A surface that mixes acidic side chains, small hydroxyl groups and exposed hydrophobic residues poses a problem of compensation: a binder must cover the nonpolar parts while replacing the water it strips from the polar ones. The site studied here, on a protein annotated as a CAAX protease, was such a surface, and the binder was an antibody Fv.

The target sequence, possibly a single domain, was: MSDAFADVAKMKKIKEDIKNHEGQLVELTLENGRKREKNKIGRLIEVYSSLFIVEYKDEATVPGEIENTYVESYTYSDILTEKTLIHYFD

The starting Fv was: VH: QVQLVQSGAEVKKPGSSVKVSCKASGYTFDNNLIHWVRQAPGQGLEWMGEILLKDGATDYNQRFKGRVTITADESTSTAYMELSSLRSEDTAVYYCARMNVSKGITMDIWGQGTLVTVSS VL: DIVMTQTPLSLSVTPGQPASISCRSSQSLQNVRGKSRLHWYLQKPGQSPQLLIYEASNRFSGVPDRFSGSGSGTDFTLKISRVEAEDVGVYYCMQSRRSPFTFGQGTKLEIK

None of these binders was made or assayed; all structures and binding effects were predicted. Binder residues are marked HC (heavy chain) or LC (light chain), unmarked residues belong to the target, and numbering is sequential along each chain. Each variant was made from, and compared with, the best design so far, called the baseline.

Upon LC R97Y, the complex was predicted to form less readily. Neither the starting design nor this CDR-L3 variant could be placed reliably on the target, so no contact explained the loss.

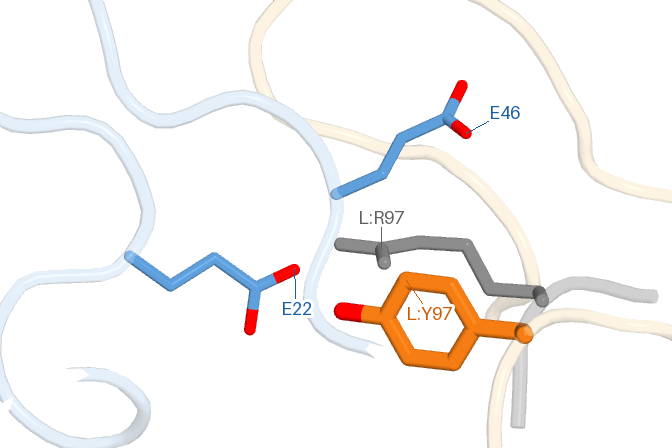
LC R97Y is shown with E22 and E46, the old side chain in gray, the new in orange and target residues in blue. These views use one predicted model apiece and draw its polar contacts as dashes; only those that persist from model to model count as bonds in the text.

The binder was altered by LC R37G, and its modelled grip stayed about the same. Removing this CDR-L1 side chain left the binding mode unresolved, and the starting design remained the baseline.

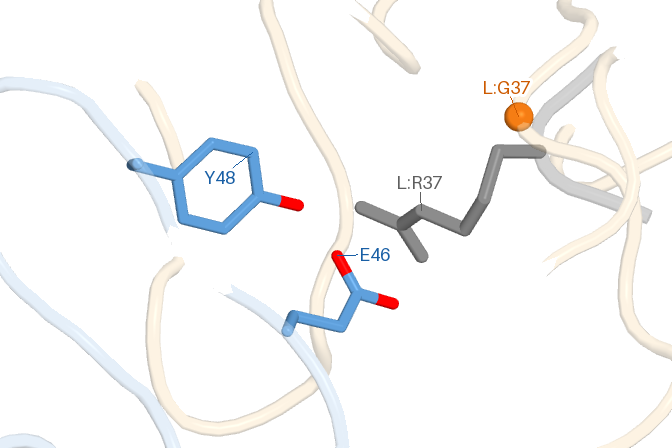
LC R37G is shown with E46 and Y48.

For HC S102I, the predicted outcome was a large gain of affinity. A defined complex emerged, with the new CDR-H3 isoleucine resting against V71 on a target strand. A longer side chain able to cover this valine probably helped seat the loop. The variant became the baseline.

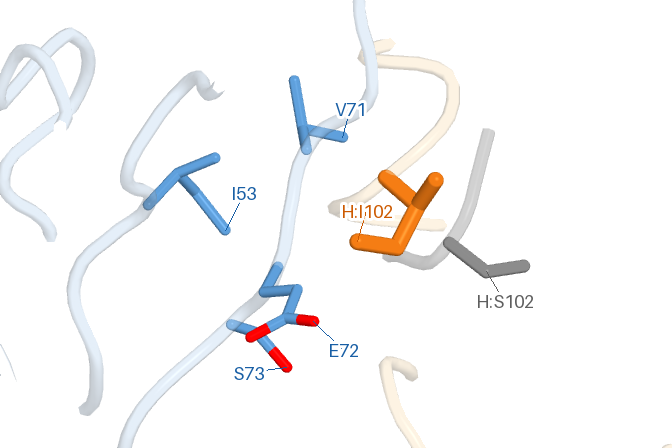
HC S102I is shown with I53, V71, E72 and S73.

Upon LC N31R, the modelled complex formed far less readily. The CDR-L1 asparagine had hydrogen-bonded to E46, whereas arginine left no reliable binding mode. Despite its complementary charge, it may have been too long for the position.

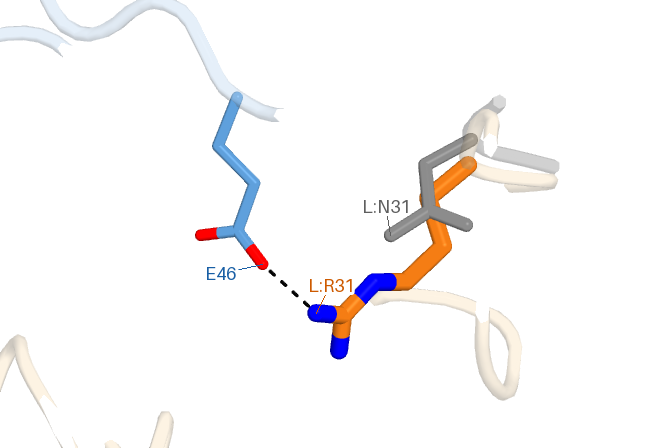
LC N31R is shown with E46.

Altering the binder by HC L33D and HC E50S greatly loosened its predicted grip. The CDR-H1 leucine had packed against L51, and the CDR-H2 glutamate had hydrogen-bonded to S50; afterwards, the placement became uncertain. A carboxylate beside L51 was plausibly costly, although either substitution could have been responsible.

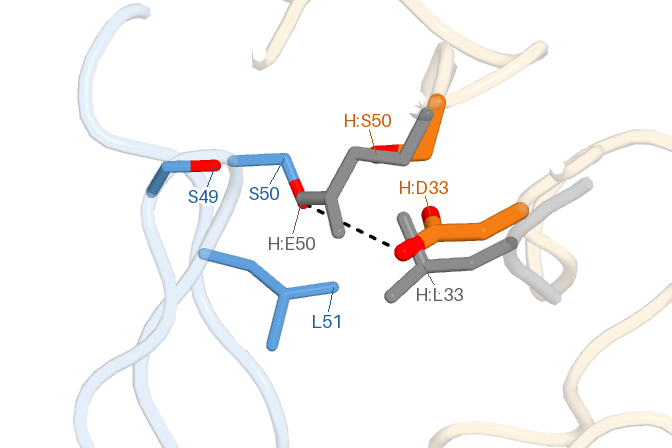
HC L33D and HC E50S are shown with S49, S50 and L51.

For LC N31K with LC R37I, the prediction was a large loss of affinity. The original residues had hydrogen-bonded to E46 and Y48, respectively, and no dependable arrangement survived their replacement. The result echoed the earlier long cation at LC 31 without isolating it.

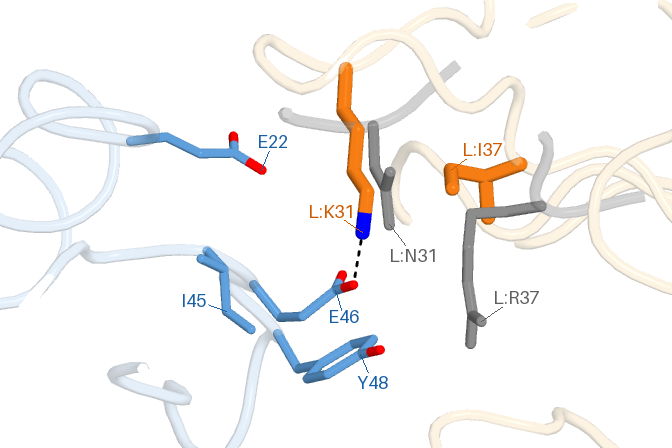
LC N31K and LC R37I are shown with E22, I45, E46 and Y48.

Upon HC I105M and LC S99E, the complex was predicted to form more readily. In CDR-H3, isoleucine had made no consistent contact, but methionine reached Y48 and I53. In CDR-L3, serine had only grazed S49, but glutamate lay against Y48 and hydrogen-bonded to the side chain and backbone of S49. Greater reach may have helped at either position. Elsewhere, HC K54 gained a salt bridge to D78, while HC M99 and HC V101 withdrew from Y48. Both substitutions were carried forward.

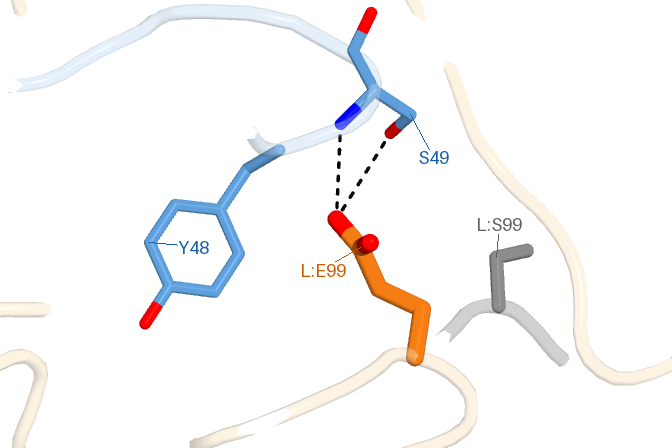
LC S99E is shown with Y48 and S49.

The binder was altered by LC R33K, which left its computed grip essentially as it was. Like arginine, lysine in this CDR-L1 position packed against I45 and E55, formed a salt bridge with E55 and sat near the similarly charged R43. The baseline kept arginine.

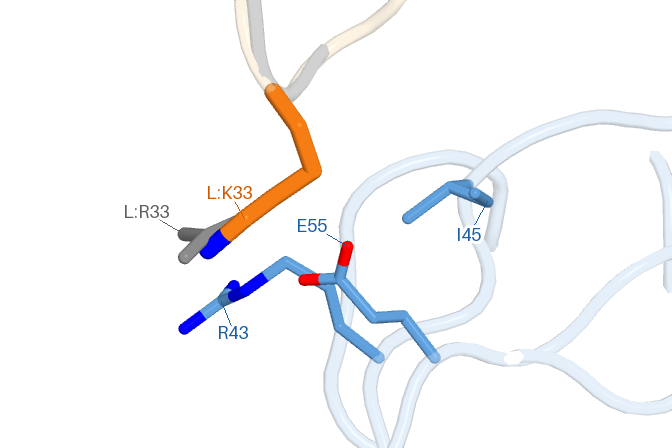
LC R33K is shown with R43, I45 and E55.

For HC N31P with HC D59G, a loss of affinity was predicted. Proline in CDR-H1 touched L51 but could not reproduce asparagine's hydrogen bonds to the backbone and side chain of S73. Glycine in CDR-H2 gave up most of aspartate's contact with S49. A new bond from HC E50 to the S50 backbone apparently did not compensate.

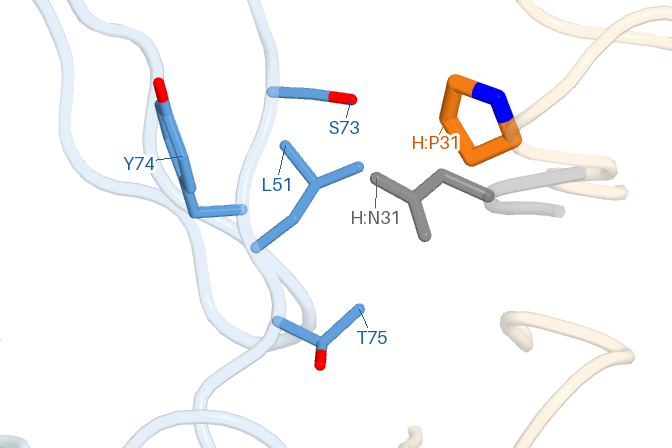
HC N31P is shown with L51, S73, Y74 and T75.

Upon HC D59E and LC E99V, the computed complex formed far less readily. HC E59 stayed against S49 and added a hydrogen bond, whereas LC V99 lost glutamate's hold on Y48 and S49. The short, nonpolar valine was the likelier cause, although it was not examined alone.

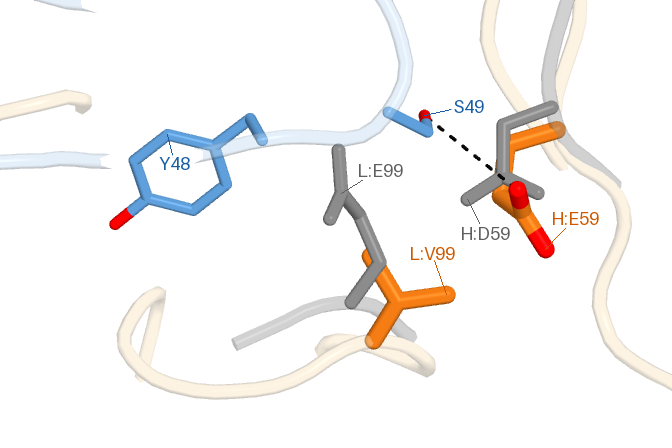
LC E99V and HC D59E are shown with Y48 and S49.

Altering the binder by LC R33Y and LC R37E sharply loosened its modelled grip. The arginines had formed salt bridges with E55 and E46, respectively, and the variant had no trustworthy placement. Removing both cations and presenting an acid to this acidic patch probably spoiled the charge match.

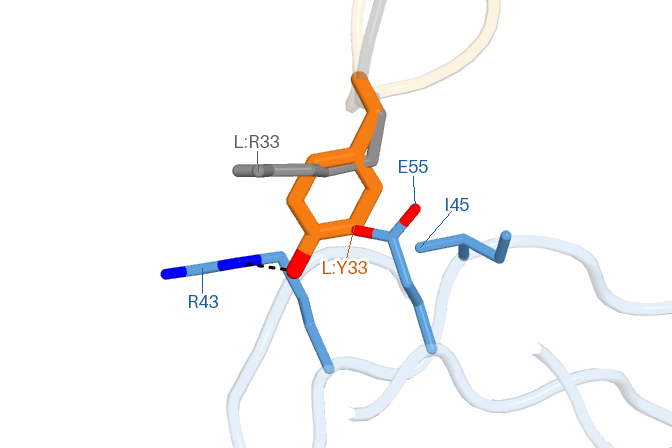
LC R33Y is shown with R43, I45 and E55.

For HC L52D with HC D55S, the predicted outcome was a large loss of affinity. In CDR-H2, leucine had covered S50 and T75, and aspartate had packed against and hydrogen-bonded to S77. Their replacements scarcely reached these partners, suggesting that even this polar surface needed close packing.

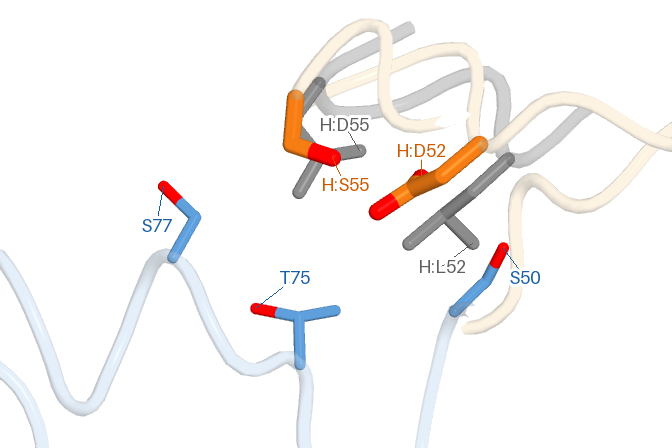
HC L52D and HC D55S are shown with S50, T75 and S77.

Upon HC L33Y, the complex was expected to form less readily. Tyrosine kept leucine's contact with L51 and added S50, but HC D55 no longer packed against S77. The larger ring may have disturbed the neighbouring fit.

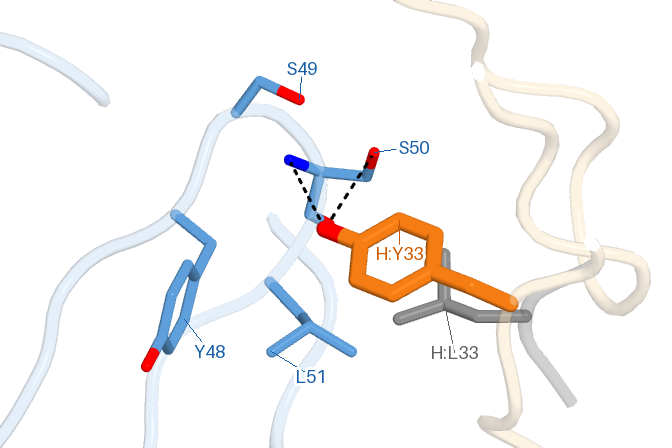
HC L33Y is shown with Y48, S49, S50 and L51.

The binder was altered by LC S96P and LC R97N, and its predicted grip became much looser. In CDR-L3, serine's backbone hydrogen bond to Y48 gave way to a glancing contact, and arginine's salt bridge to E22 vanished. Proline's constrained backbone, the missing charge or both could have been responsible.

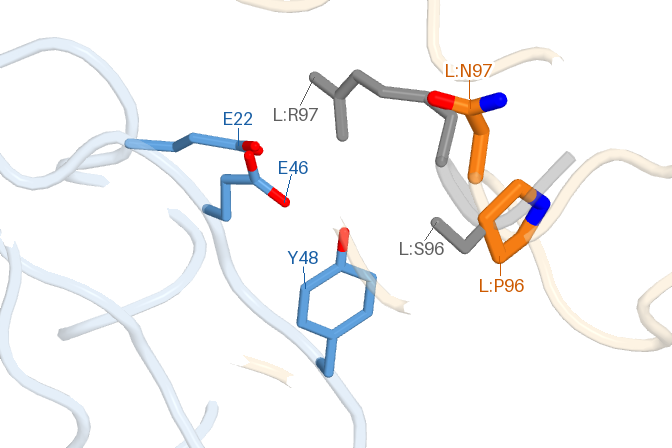
LC R97N and LC S96P are shown with E22, E46 and Y48.

For HC I102M with HC M105F, the computed affinity fell steeply. HC M102 still lay against V71, and phenylalanine added L51 to the existing contacts with Y48 and I53, while LC N31 lost its hydrogen bond to E46. A rigid ring may have fitted poorly, but the contacts did not explain so large a loss.

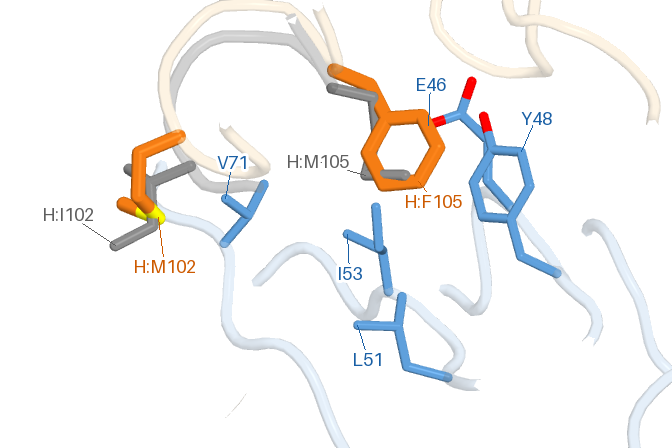
HC M105F and HC I102M are shown with E46, Y48, L51, I53 and V71.

Upon HC E50Y and HC L52H, the modelled complex formed about as readily. Tyrosine preserved glutamate's hydrogen bond to S49 and added bonds to S50, while histidine kept T75 and exchanged S50 for L51. Hydrogen bonds lost from HC N31 to the S73 backbone and from LC N31 to E46 may have offset these gains. Neither substitution was retained.

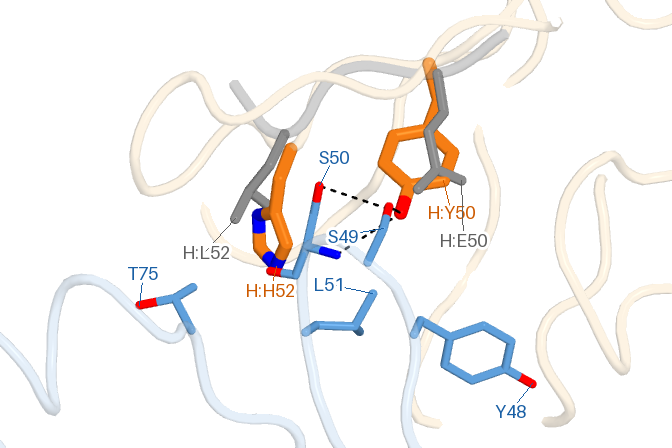
HC E50Y and HC L52H are shown with Y48, S49, S50, L51 and T75.

Altering the binder by HC I102R and LC R37L tightened its predicted grip. HC R102 maintained the packing against V71, presumably through its methylene groups. LC L37 stayed against E46 without the former salt bridge, LC K35 gained a salt bridge to E55, and HC M105 shifted from I53 to L51. Neither substitution could be credited alone, and both entered the baseline.

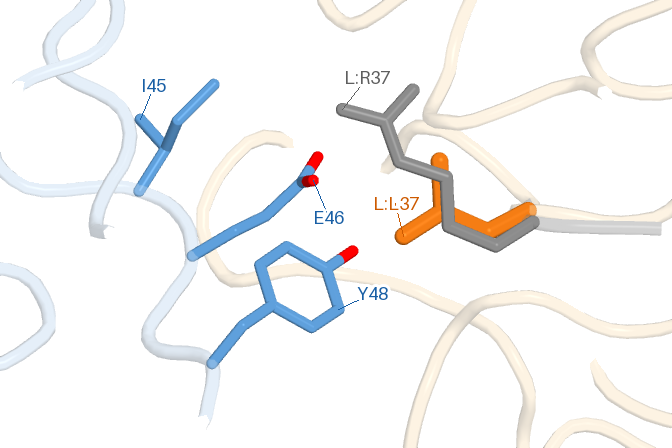
LC R37L is shown with I45, E46 and Y48.

For HC M105W with LC L37H, the prediction was a loss of affinity. Both new rings hydrogen-bonded to E46, and tryptophan added I53 to methionine's contacts with Y48 and L51. However, the salt bridge from LC K35 to E55 disappeared, along with some packing at S73 and S77. Accommodating the rings may have cost more than their bonds returned.

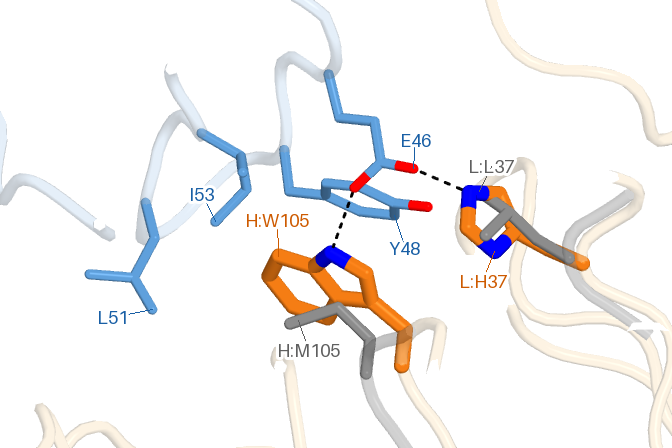
HC M105W and LC L37H are shown with E46, Y48, L51 and I53.

The best design overall carried HC S102R, HC I105M, LC R37L and LC S99E. It had a confidently modelled interface and was predicted to bind far better than the start.

Its sequence was: VH: QVQLVQSGAEVKKPGSSVKVSCKASGYTFDNNLIHWVRQAPGQGLEWMGEILLKDGATDYNQRFKGRVTITADESTSTAYMELSSLRSEDTAVYYCARMNVRKGMTMDIWGQGTLVTVSS VL: DIVMTQTPLSLSVTPGQPASISCRSSQSLQNVRGKSLLHWYLQKPGQSPQLLIYEASNRFSGVPDRFSGSGSGTDFTLKISRVEAEDVGVYYCMQSRREPFTFGQGTKLEIK

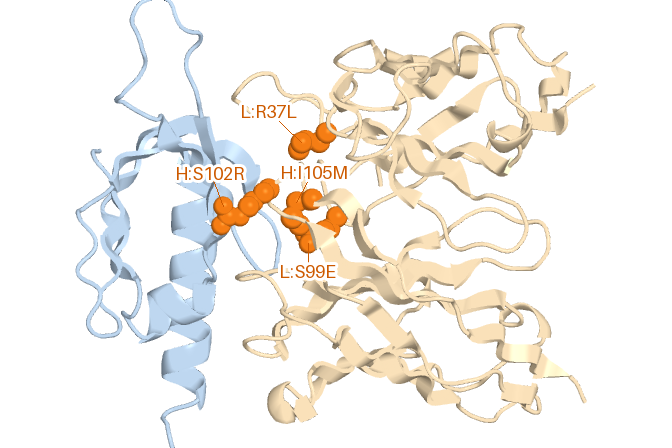
The final complex is shown with the target in pale blue, the binder in pale orange and side chains that differ from the start as orange spheres.

Taken together, the predictions favored a close fit around the loop from Y48 to L51: flexible methionine at HC 105, leucine at HC 33, a backbone hydrogen bond from LC S96, and glutamate at LC 99 to reach S49. Beside V71, they favored a side chain with enough aliphatic surface at HC 102, supplied by isoleucine or arginine. Around this centre, they favored asparagines at HC 31 and LC 31 for S73 and E46, and close contact from HC 52 and HC 55 to T75 and S77. Cations at LC 33, LC 35, LC 97 and HC 54 met E55, E22 and D78, although LC 37 did not need a charge.

The predictions disfavored long cations at LC 31 and tyrosine at HC 33. They also disfavored paired substitutions that put aspartate in place of an interface leucine, proline in place of a hydrogen-bonding residue, an acid at LC 37 or an aromatic ring at HC 105. Added local contacts did not reliably raise predicted affinity when others were lost across the interface.